Designing a nanobody against an octopus dioxygenase-like protein

The target is a 2-aminoethanethiol dioxygenase-like protein from the common octopus, Octopus vulgaris, and the sequence used may be just one domain of it. The site centers on a beta strand and the loop that follows it, with aromatic side chains on neighboring strands and loops. The binder is a nanobody of 120 residues.

Target: MSLLQLIGKAAYKCILSSNKKSDFQELKNLFSRVQKSDLNFTACSDYDLDKYRQIFLQIFEDTKIMAFIVILAENARIPLHDHHQMNGFVKIIEGCAKVETFTPVKEGRSPSEIICRRELEGEITSETKSCLTLSPNFGNIHQLSAINGPCAFFDILFPPYESDCLADIWKDIRERIKYRGKIFWGKANIGNFGFEWIDG

Starting nanobody: QVQLQESGGGLVQAGGSLRLSCAASGSDYPPSSMGWYRQAPGKQRELVAHSFFLGIAIYADSVKGRFTISRDNAKNTVYLQMNSLKPEDTAVYYCNARFFDGVIHMLSYWGQGTQVTVSS

Computed backbone of the complex, before any changes:
Amino acid sequence: MSLLQLIGKAAYKCILSSNKKSDFQELKNLFSRVQKSDLNFTACSDYDLDKYRQIFLQIFEDTKIMAFIVILAENARIPLHDHHQMNGFVKIIEGCAKVETFTPVKEGRSPSEIICRRELEGEITSETKSCLTLSPNFGNIHQLSAINGPCAFFDILFPPYESDCLADIWKDIRERIKYRGKIFWGKANIGNFGFEWIDG
Amino acid sequence: QVQLQESGGGLVQAGGSLRLSCAASGSDYPPSSMGWYRQAPGKQRELVAHSFFLGIAIYADSVKGRFTISRDNAKNTVYLQMNSLKPEDTAVYYCNARFFDGVIHMLSYWGQGTQVTVSS
């Protein structure tokens, strides 16, 4: 059985057990072993990163799981965002990413402020032995950028985005961008929203 | 602004073959996946086959072993080879393409449909 088949089985087990800690840890351990050879992924250089600064290769989707390989041109960034009510696993399979992850802990002084605990800040490479994880209550807010060349990572999310939410995505995105004004989503001039960080 | 152009439908005798194609255009990003769905009169649209990257595809049980999905990524085109066709395969076949632009944009587009009719 291939590593990807084992990961798929472990993910379904995790879903069925409602993220029982031992099942989540088993999935994390398996996911952390992924290399580009397990994905039949050759190199970032096989892709036209001058034309397409971000490329999403959908690997799988059903009613329970979405999976992607994401390829970022050098200095391209996936800006600070959340995966609302989702669980996720991210493994760098080529190159290096600068990553920050945060856990919301409480509302700030206004509805536009969120007090977060920083869970990770650093550079992650394909040689890093562990994967990034996120859940509704841990590491759910993050950003990644490719540094020192292009970067690729393998990502699974569950549950997947709902298909009918496309009609509302633009509305939610605009509100989140406005609500998260210190978060750089390109160059949004979104007023005085911000994060207050709590170590710890 | 994304356009999906389907072709290859028609009338065929039971046991025959057809090949559908669908080309995607009008996006700054290539499709993240493409697939085929079908709808017979009075029924809900159902999966036929969906092609993901890295040689991964899913098929409805009713078409496994008879239908084959394939892609030409240079042309952003998906194909459906339909062999051993049965009257039960009669439906309008719709192309689906999914595009992802960052983690906050998921867009799903549908073609206008192409009729496949299998006579006994």

All structures and outcomes here are computed predictions, and none has been measured. Residues are numbered sequentially along each chain, not by an antibody scheme.

At the start, the nanobody's CDR1 and CDR2 loops meet the target's stretch from Phe56 to Glu61, while CDR3 reaches Phe68 and His81. Each trial makes several replacements in the reference, the best design so far.

Trial 1 is S32K/G102D. The binder's Ser32 hydrogen bonds to the target's backbone at Phe56 and Gln58, and its Gly102 grazes the target's Gln54 and Phe56. The variant is predicted to bind far worse. No reliable pose emerges, perhaps because long or charged side chains do not fit where these small residues sit.

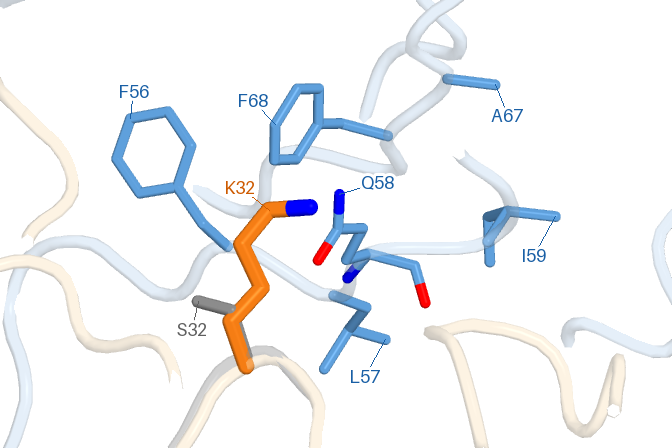
S32K laid onto the earlier pose near target Phe56, Leu57 and Gln58, with the old side chain gray, the new one orange and target residues blue. In every panel, a dashed line is a polar contact in that particular model; the text counts only contacts that most of the models share.

Trial 2, S32N/I104P, changes the same serine along with the binder's Ile104, which rests on the target's His81. Predicted binding is reduced, and the pose is uncertain. Asparagine may crowd the target's strand, or proline may constrain CDR3.

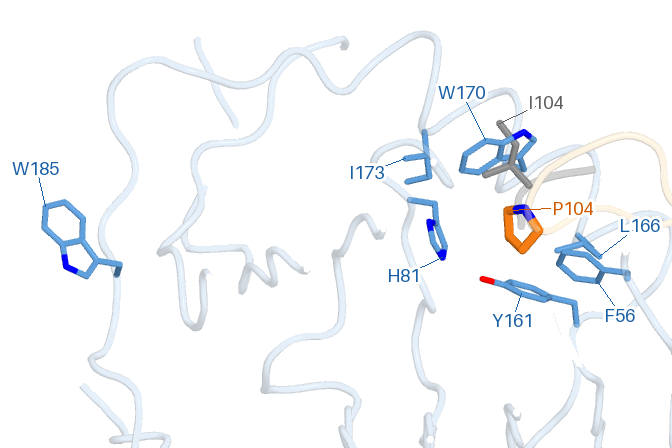
I104P with target Phe56, His81 and Tyr161.

Trial 3 combines S33N/F100D/I104L/M106D. The binder's Ser33 hydrogen bonds to target Gln58, and its Phe100 lies against target Phe56, Met66 and Phe68. Ile104 meets the target's His81, while Met106 makes only glancing contacts. The result is a large predicted loss, with no dependable pose. Putting aspartate against a hydrophobic patch is one plausible cause among several.

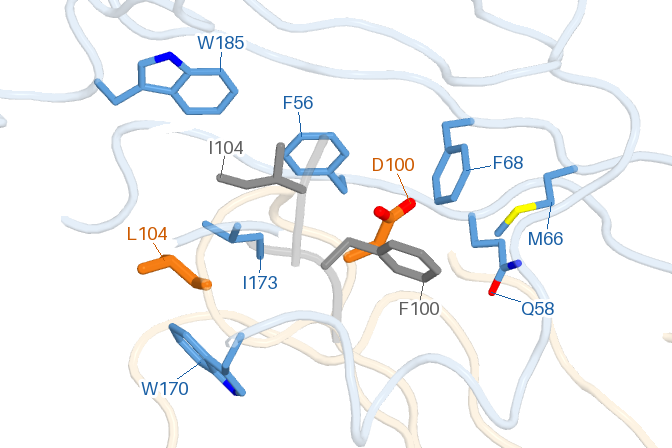
F100D and I104L laid onto the earlier pose, with target Phe56, Met66 and Phe68.

In trial 4, L54W/F100Y, the binder's Leu54 starts against target Ile59, and its Phe100 on that same hydrophobic patch. The pair scores far below the reference and cannot be placed with confidence. Tryptophan adds much more bulk than tyrosine's hydroxyl does, but the two effects are not separated.

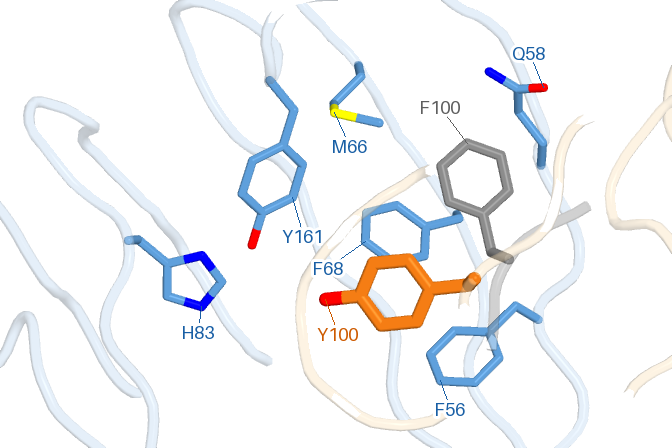
F100Y with target Phe56, Gln58, Met66 and Phe68.

Trial 5 is I104S/S108D, replacing the binder's isoleucine beside target His81 and a serine with no lasting contact. Predicted binding is essentially unchanged, and the reference stays. In a shifted pose, the binder's Ser104 meets target Tyr161, Asp108 meets target Cys165, and Pro30 picks up target Ile55. These contacts may offset the loss of isoleucine, which appears dispensable here.

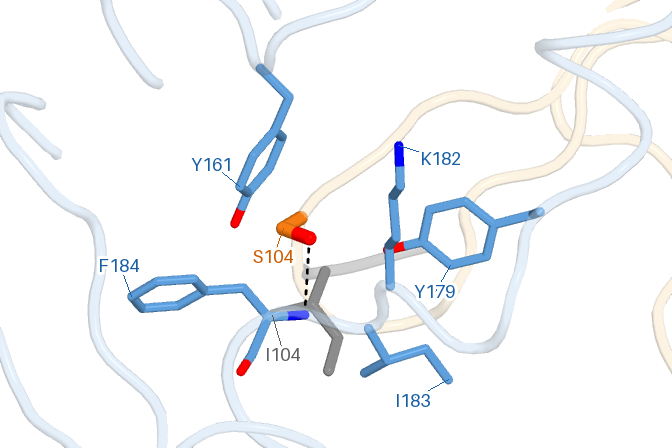
I104S with the old binder laid onto the new pose, beside target Tyr161, Ile183 and Phe184.

Trial 6 makes P30K/F53Y. The binder's Pro30 leans on target Tyr52, while its Phe53 sits against target Leu57 and pairs backbone to backbone with Gln58. This variant is predicted to bind better and becomes the reference.

The pose moves, with Lys30 now touching both Tyr52 and Ile55 of the target and Tyr53 keeping the old contacts. The binder's framework Asn76 gains a hydrogen bond to target Tyr52, and its Met106 reaches target Phe68, though CDR3 loosens from target Met66 and Ile78. Lysine's long hydrocarbon stem may suit the nonpolar surface, but neither replacement can take the credit alone.

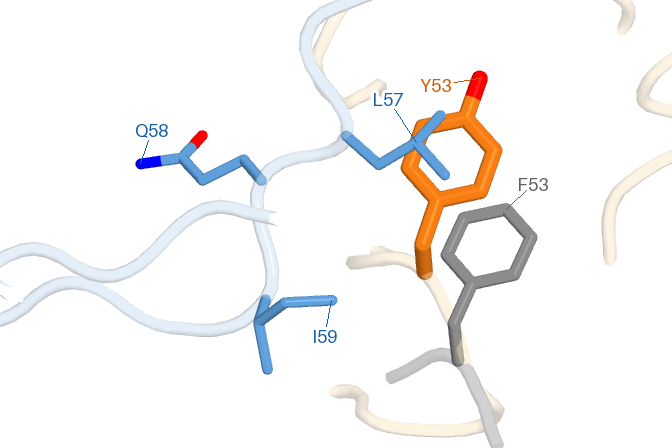
F53Y with target Leu57, Gln58 and Ile59.

Trial 7 tests F52H/L107K. The binder's Phe52 covers target Gln58, Ile59 and Phe60, whereas its Leu107 has no regular partner. The change is predicted to be very damaging, leaving no trustworthy pose. A smaller, more polar ring may cover this loop poorly, although the lysine could also disturb CDR3.

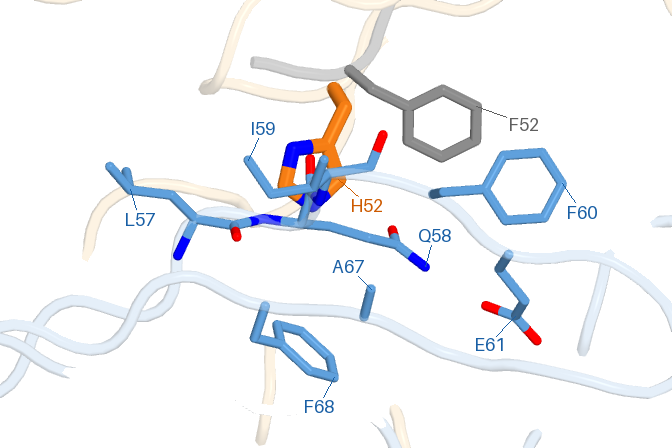
F52H laid onto the earlier pose, with target Gln58, Ile59, Phe60 and Glu61.

Trial 8, G102A/V103L, adds a carbon to each of two CDR3 residues. Gly102 brushes the target's Gln54, Phe56 and Ile78, and Val103 rests on its His81 and Trp185. Predicted binding is improved, so both replacements are carried forward.

The new residues themselves touch little, Ala102 skimming target Gln54 and Pro79, and Leu103 target Arg174. As the pose shifts, however, the binder's Ile104 settles on target Ile78 and His81, while Met106 leaves target Phe68. The benefit may be indirect, through a differently seated loop.

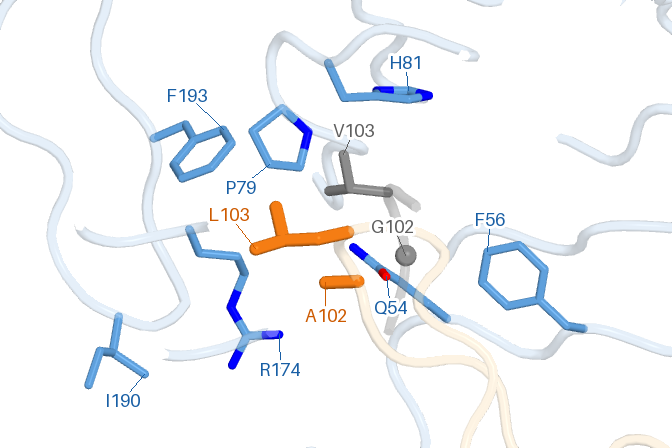
V103L and G102A with target Gln54, Pro79, His81 and Arg174.

Trial 9 is S27V/F52Y. The binder's Ser27 only grazes target Tyr52, and its Phe52 now spans the target from Gln58 to Glu61. The variant scores below the reference. Val27 stays marginal, and in an altered pose the new tyrosine keeps target Gln58 and Ile59 but loses Phe60 and Glu61. Its hydroxyl may keep the ring from lying along the whole loop.

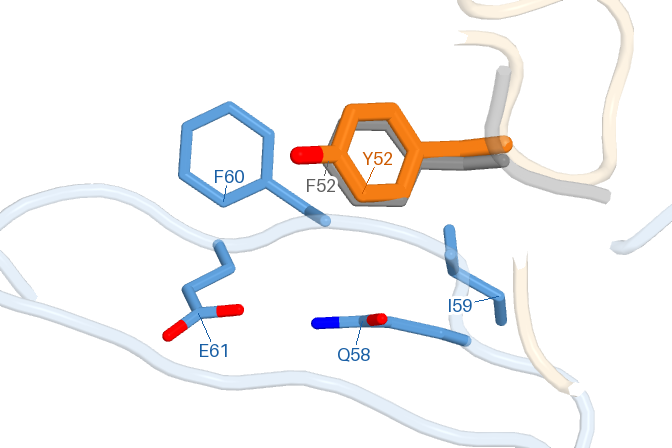
F52Y with target Gln58, Ile59, Phe60 and Glu61.

Trial 10 introduces S33H/L103F, at the binder's serine bonded to target Gln58 and its leucine near target Arg174. Predicted binding is sharply reduced, and no pose is convincing. Histidine may be too large for the serine's close approach, though the phenylalanine could contribute.

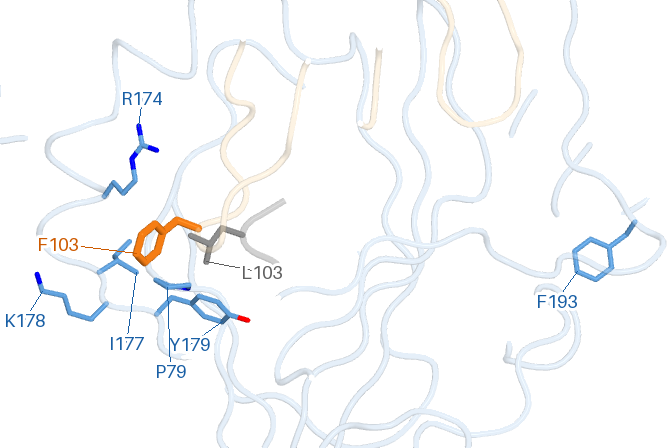
L103F with target Pro79, Arg174 and Phe193.

Trial 11, K30P/A102E, restores proline where the binder's Lys30 touches target Tyr52 and Ile55, and replaces the alanine near target Gln54 and Pro79. It brings a large predicted loss. Yet Pro30 keeps both partners, Glu102 packs against target Gln54 with a backbone hydrogen bond, and the binder's Tyr53 gains target Ile59. The binder's Phe100 does lose target Tyr161, and its Met106 target Met66, but the contacts do not explain so steep a drop.

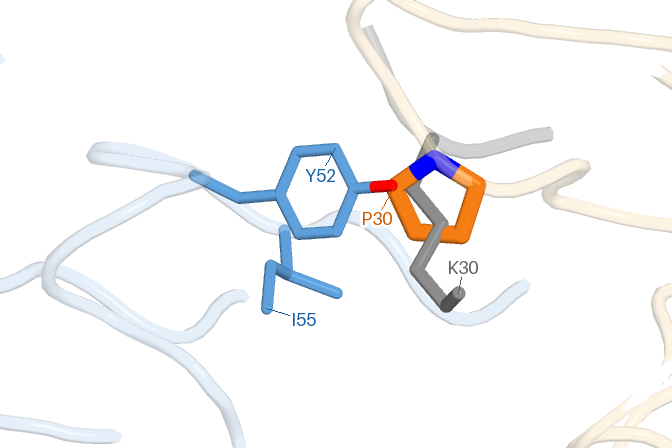
K30P with target Tyr52 and Ile55.

Trial 12 is S32D/S33E, changing both binder serines that hydrogen bond to the target at Phe56 and Gln58. The design is predicted to bind much worse and has no clear pose. Larger, negatively charged side chains are probably hard to bury against the strand, especially with the target's Glu61 nearby.

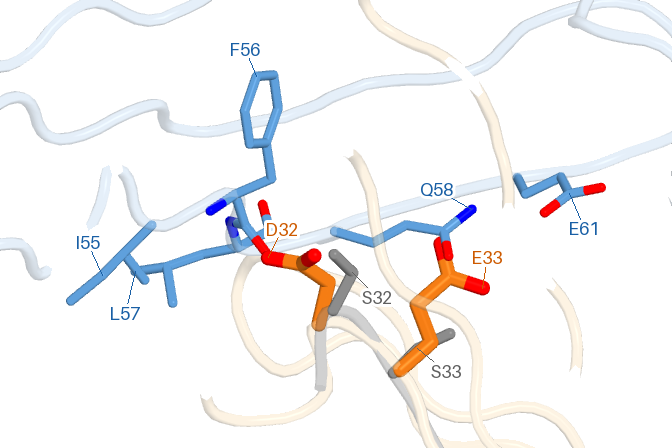
S32D and S33E laid onto the earlier pose, with target Phe56, Gln58 and Glu61.

Trial 13 pairs L54W/A102M. The binder's Leu54 now nestles against target Leu39, Asn40 and Ile59, while its Ala102 lightly touches target Gln54 and Pro79. The pair scores far below the reference, without a reliable pose. Tryptophan at 54 has now featured in two large predicted losses, suggesting limited room, although methionine may also crowd position 102.

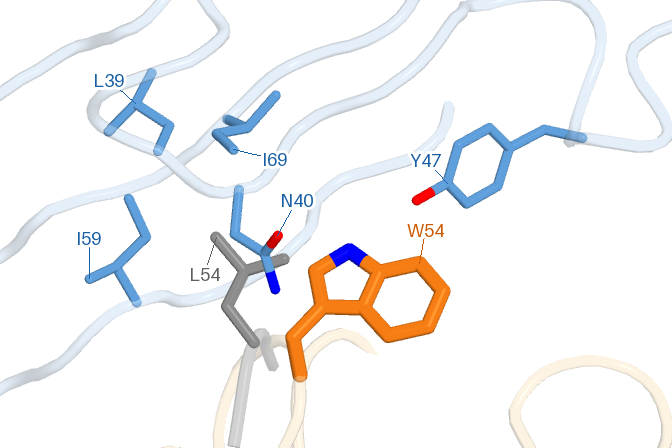
L54W with target Leu39, Asn40, Tyr47 and Ile59.

Trial 14 makes P31G/F100E/I104T/H105N. The binder's Pro31 skims target Phe56, and its Phe100 contacts target Phe56, Phe68 and Tyr161. Ile104 lies on the target's Phe56, Ile78 and His81, and His105 on its Trp170. Together the replacements are predicted to be severely damaging, and the binder's placement is unresolved. CDR3 gives up much of its nonpolar surface and again offers an acid to aromatic rings, a likely mismatch.

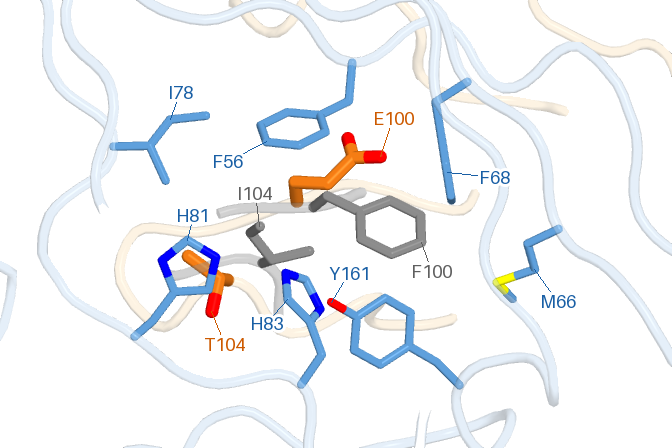
I104T and F100E laid onto the earlier pose, with target Phe56, Phe68, Ile78 and His81.

Trial 15 is S33F/F52I/Y53I/S108T. The binder's Ser33, Phe52 and Tyr53 all engage the target between Leu57 and Glu61, and its Ser108 now hydrogen bonds to target Asp164. Predicted binding is greatly reduced, with no credible pose. The replacements remove a hydrogen-bonding hydroxyl at 33 and trade flat rings for branched side chains, which probably spoils the fit around target Gln58.

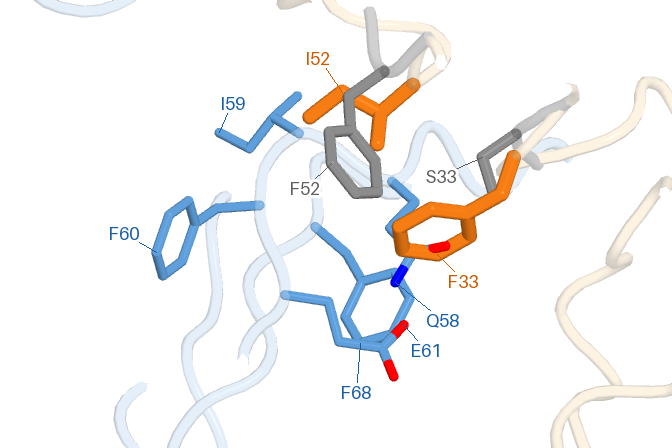
F52I and S33F laid onto the earlier pose, with target Gln58, Ile59 and Phe60.

In trial 16, Y29F/S33N, the binder's Tyr29 is in slight contact with target Tyr52, and its Ser33 is bonded to target Gln58. A large predicted loss follows, and the pose is again in doubt. Asparagine can form hydrogen bonds too, so if position 33 is responsible, size or geometry probably matters as much as polarity.

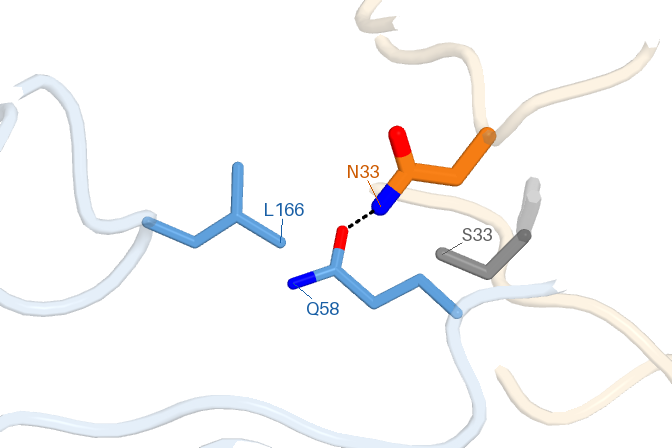
S33N with target Gln58 and Leu166.

Trial 17 combines I58N/F100Y/I104Y/H105R. The binder's Ile58 has no consistent contact, while its Phe100 and Ile104 share target Phe56 and reach Phe68, Tyr161, Ile78 and His81 between them. Its His105 rests on target Trp170. The set is predicted to be advantageous and becomes the reference.

In the shifted pose, Tyr104 lies among the target's Phe56, Phe68, His83, Leu157 and Tyr161 and hydrogen bonds to its Asp155. Tyrosine plausibly suits this spot by offering a ring to the nonpolar walls and a hydroxyl to the acid. Tyr100 packs against target Phe56, Gln58 and Phe68, Arg105 meets target Leu166, and Asn58 just reaches target Glu61.

Elsewhere, the binder's Tyr53 gains a hydrogen bond to target Tyr47 and contacts with Ile59 and Ile69, while Met106 leaves target Met66. No replacement is isolated, but tyrosine at 100 is evidently acceptable in this setting, which points suspicion for trial 4 toward the tryptophan.

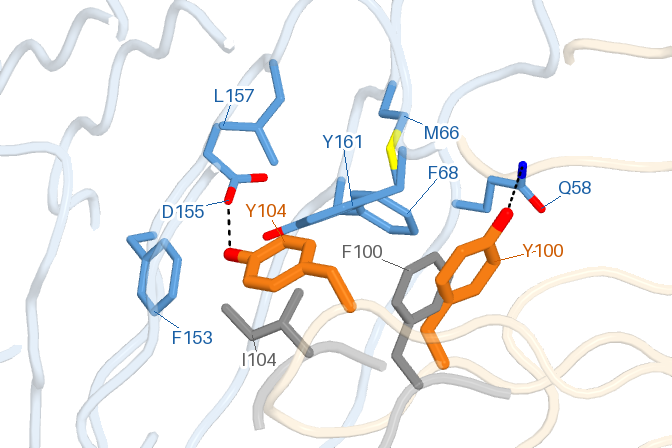
I104Y and F100Y with target Phe68, Asp155, Leu157 and Tyr161.

Trial 18 is Y29F/F99Y. The binder's Tyr29 brushes target Tyr52 and Gln54, and its Phe99 makes no sustained contact. The variant is predicted to bind worse. Both new residues behave like the old ones, and the binder's Tyr100 even gains a hydrogen bond to target Glu61, so the contacts leave this loss unexplained.

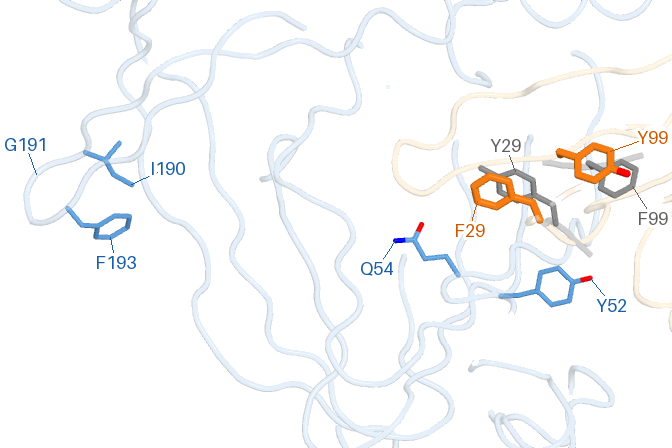
Y29F and F99Y with target Tyr52, Gln54 and Phe193.

The best design overall comes from trial 17 and carries P30K/F53Y/I58N/F100Y/G102A/V103L/I104Y/H105R. It is predicted to bind far better than the start, with moderate confidence in the modelled interface.

Final nanobody: QVQLQESGGGLVQAGGSLRLSCAASGSDYKPSSMGWYRQAPGKQRELVAHSFYLGIANYADSVKGRFTISRDNAKNTVYLQMNSLKPEDTAVYYCNARFYDALYRMLSYWGQGTQVTVSS

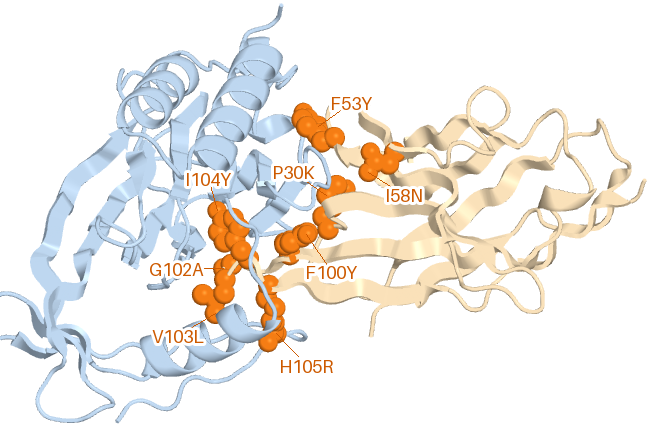
The whole final complex, with the target pale blue, the binder pale orange and side chains that differ from the start as orange spheres.

The predictions favor a binder that sits close against the target from Phe56 to Glu61. Small serines at binder positions 32 and 33 supply hydrogen bonds, and every variant replacing either scores lower. Beside them, the favored residues are phenylalanine at 52 along the target's loop, tyrosine at 53 pairing with target Gln58 and reaching Tyr47, and leucine at 54 against target Leu39 and Ile59. The binder's Lys30 and Asn76 hold target Tyr52, and its Arg98 forms a salt bridge with target Glu61, though positions 76 and 98 are never varied.

In CDR3, the predictions favor an aromatic ring at 100 over target Phe56 and Phe68, and a tyrosine at 104 that reaches target Asp155. Small alanine at 102, leucine at 103 and arginine at 105 complete the loop's contacts in the final model.

The predictions disfavor larger or charged residues at binder positions 32 and 33, substitutes for phenylalanine at 52, tryptophan at 54, acids at 100, and acidic or long side chains at 102. Because the replacements always come in groups, these preferences are inferences, firmest where the same pattern recurs.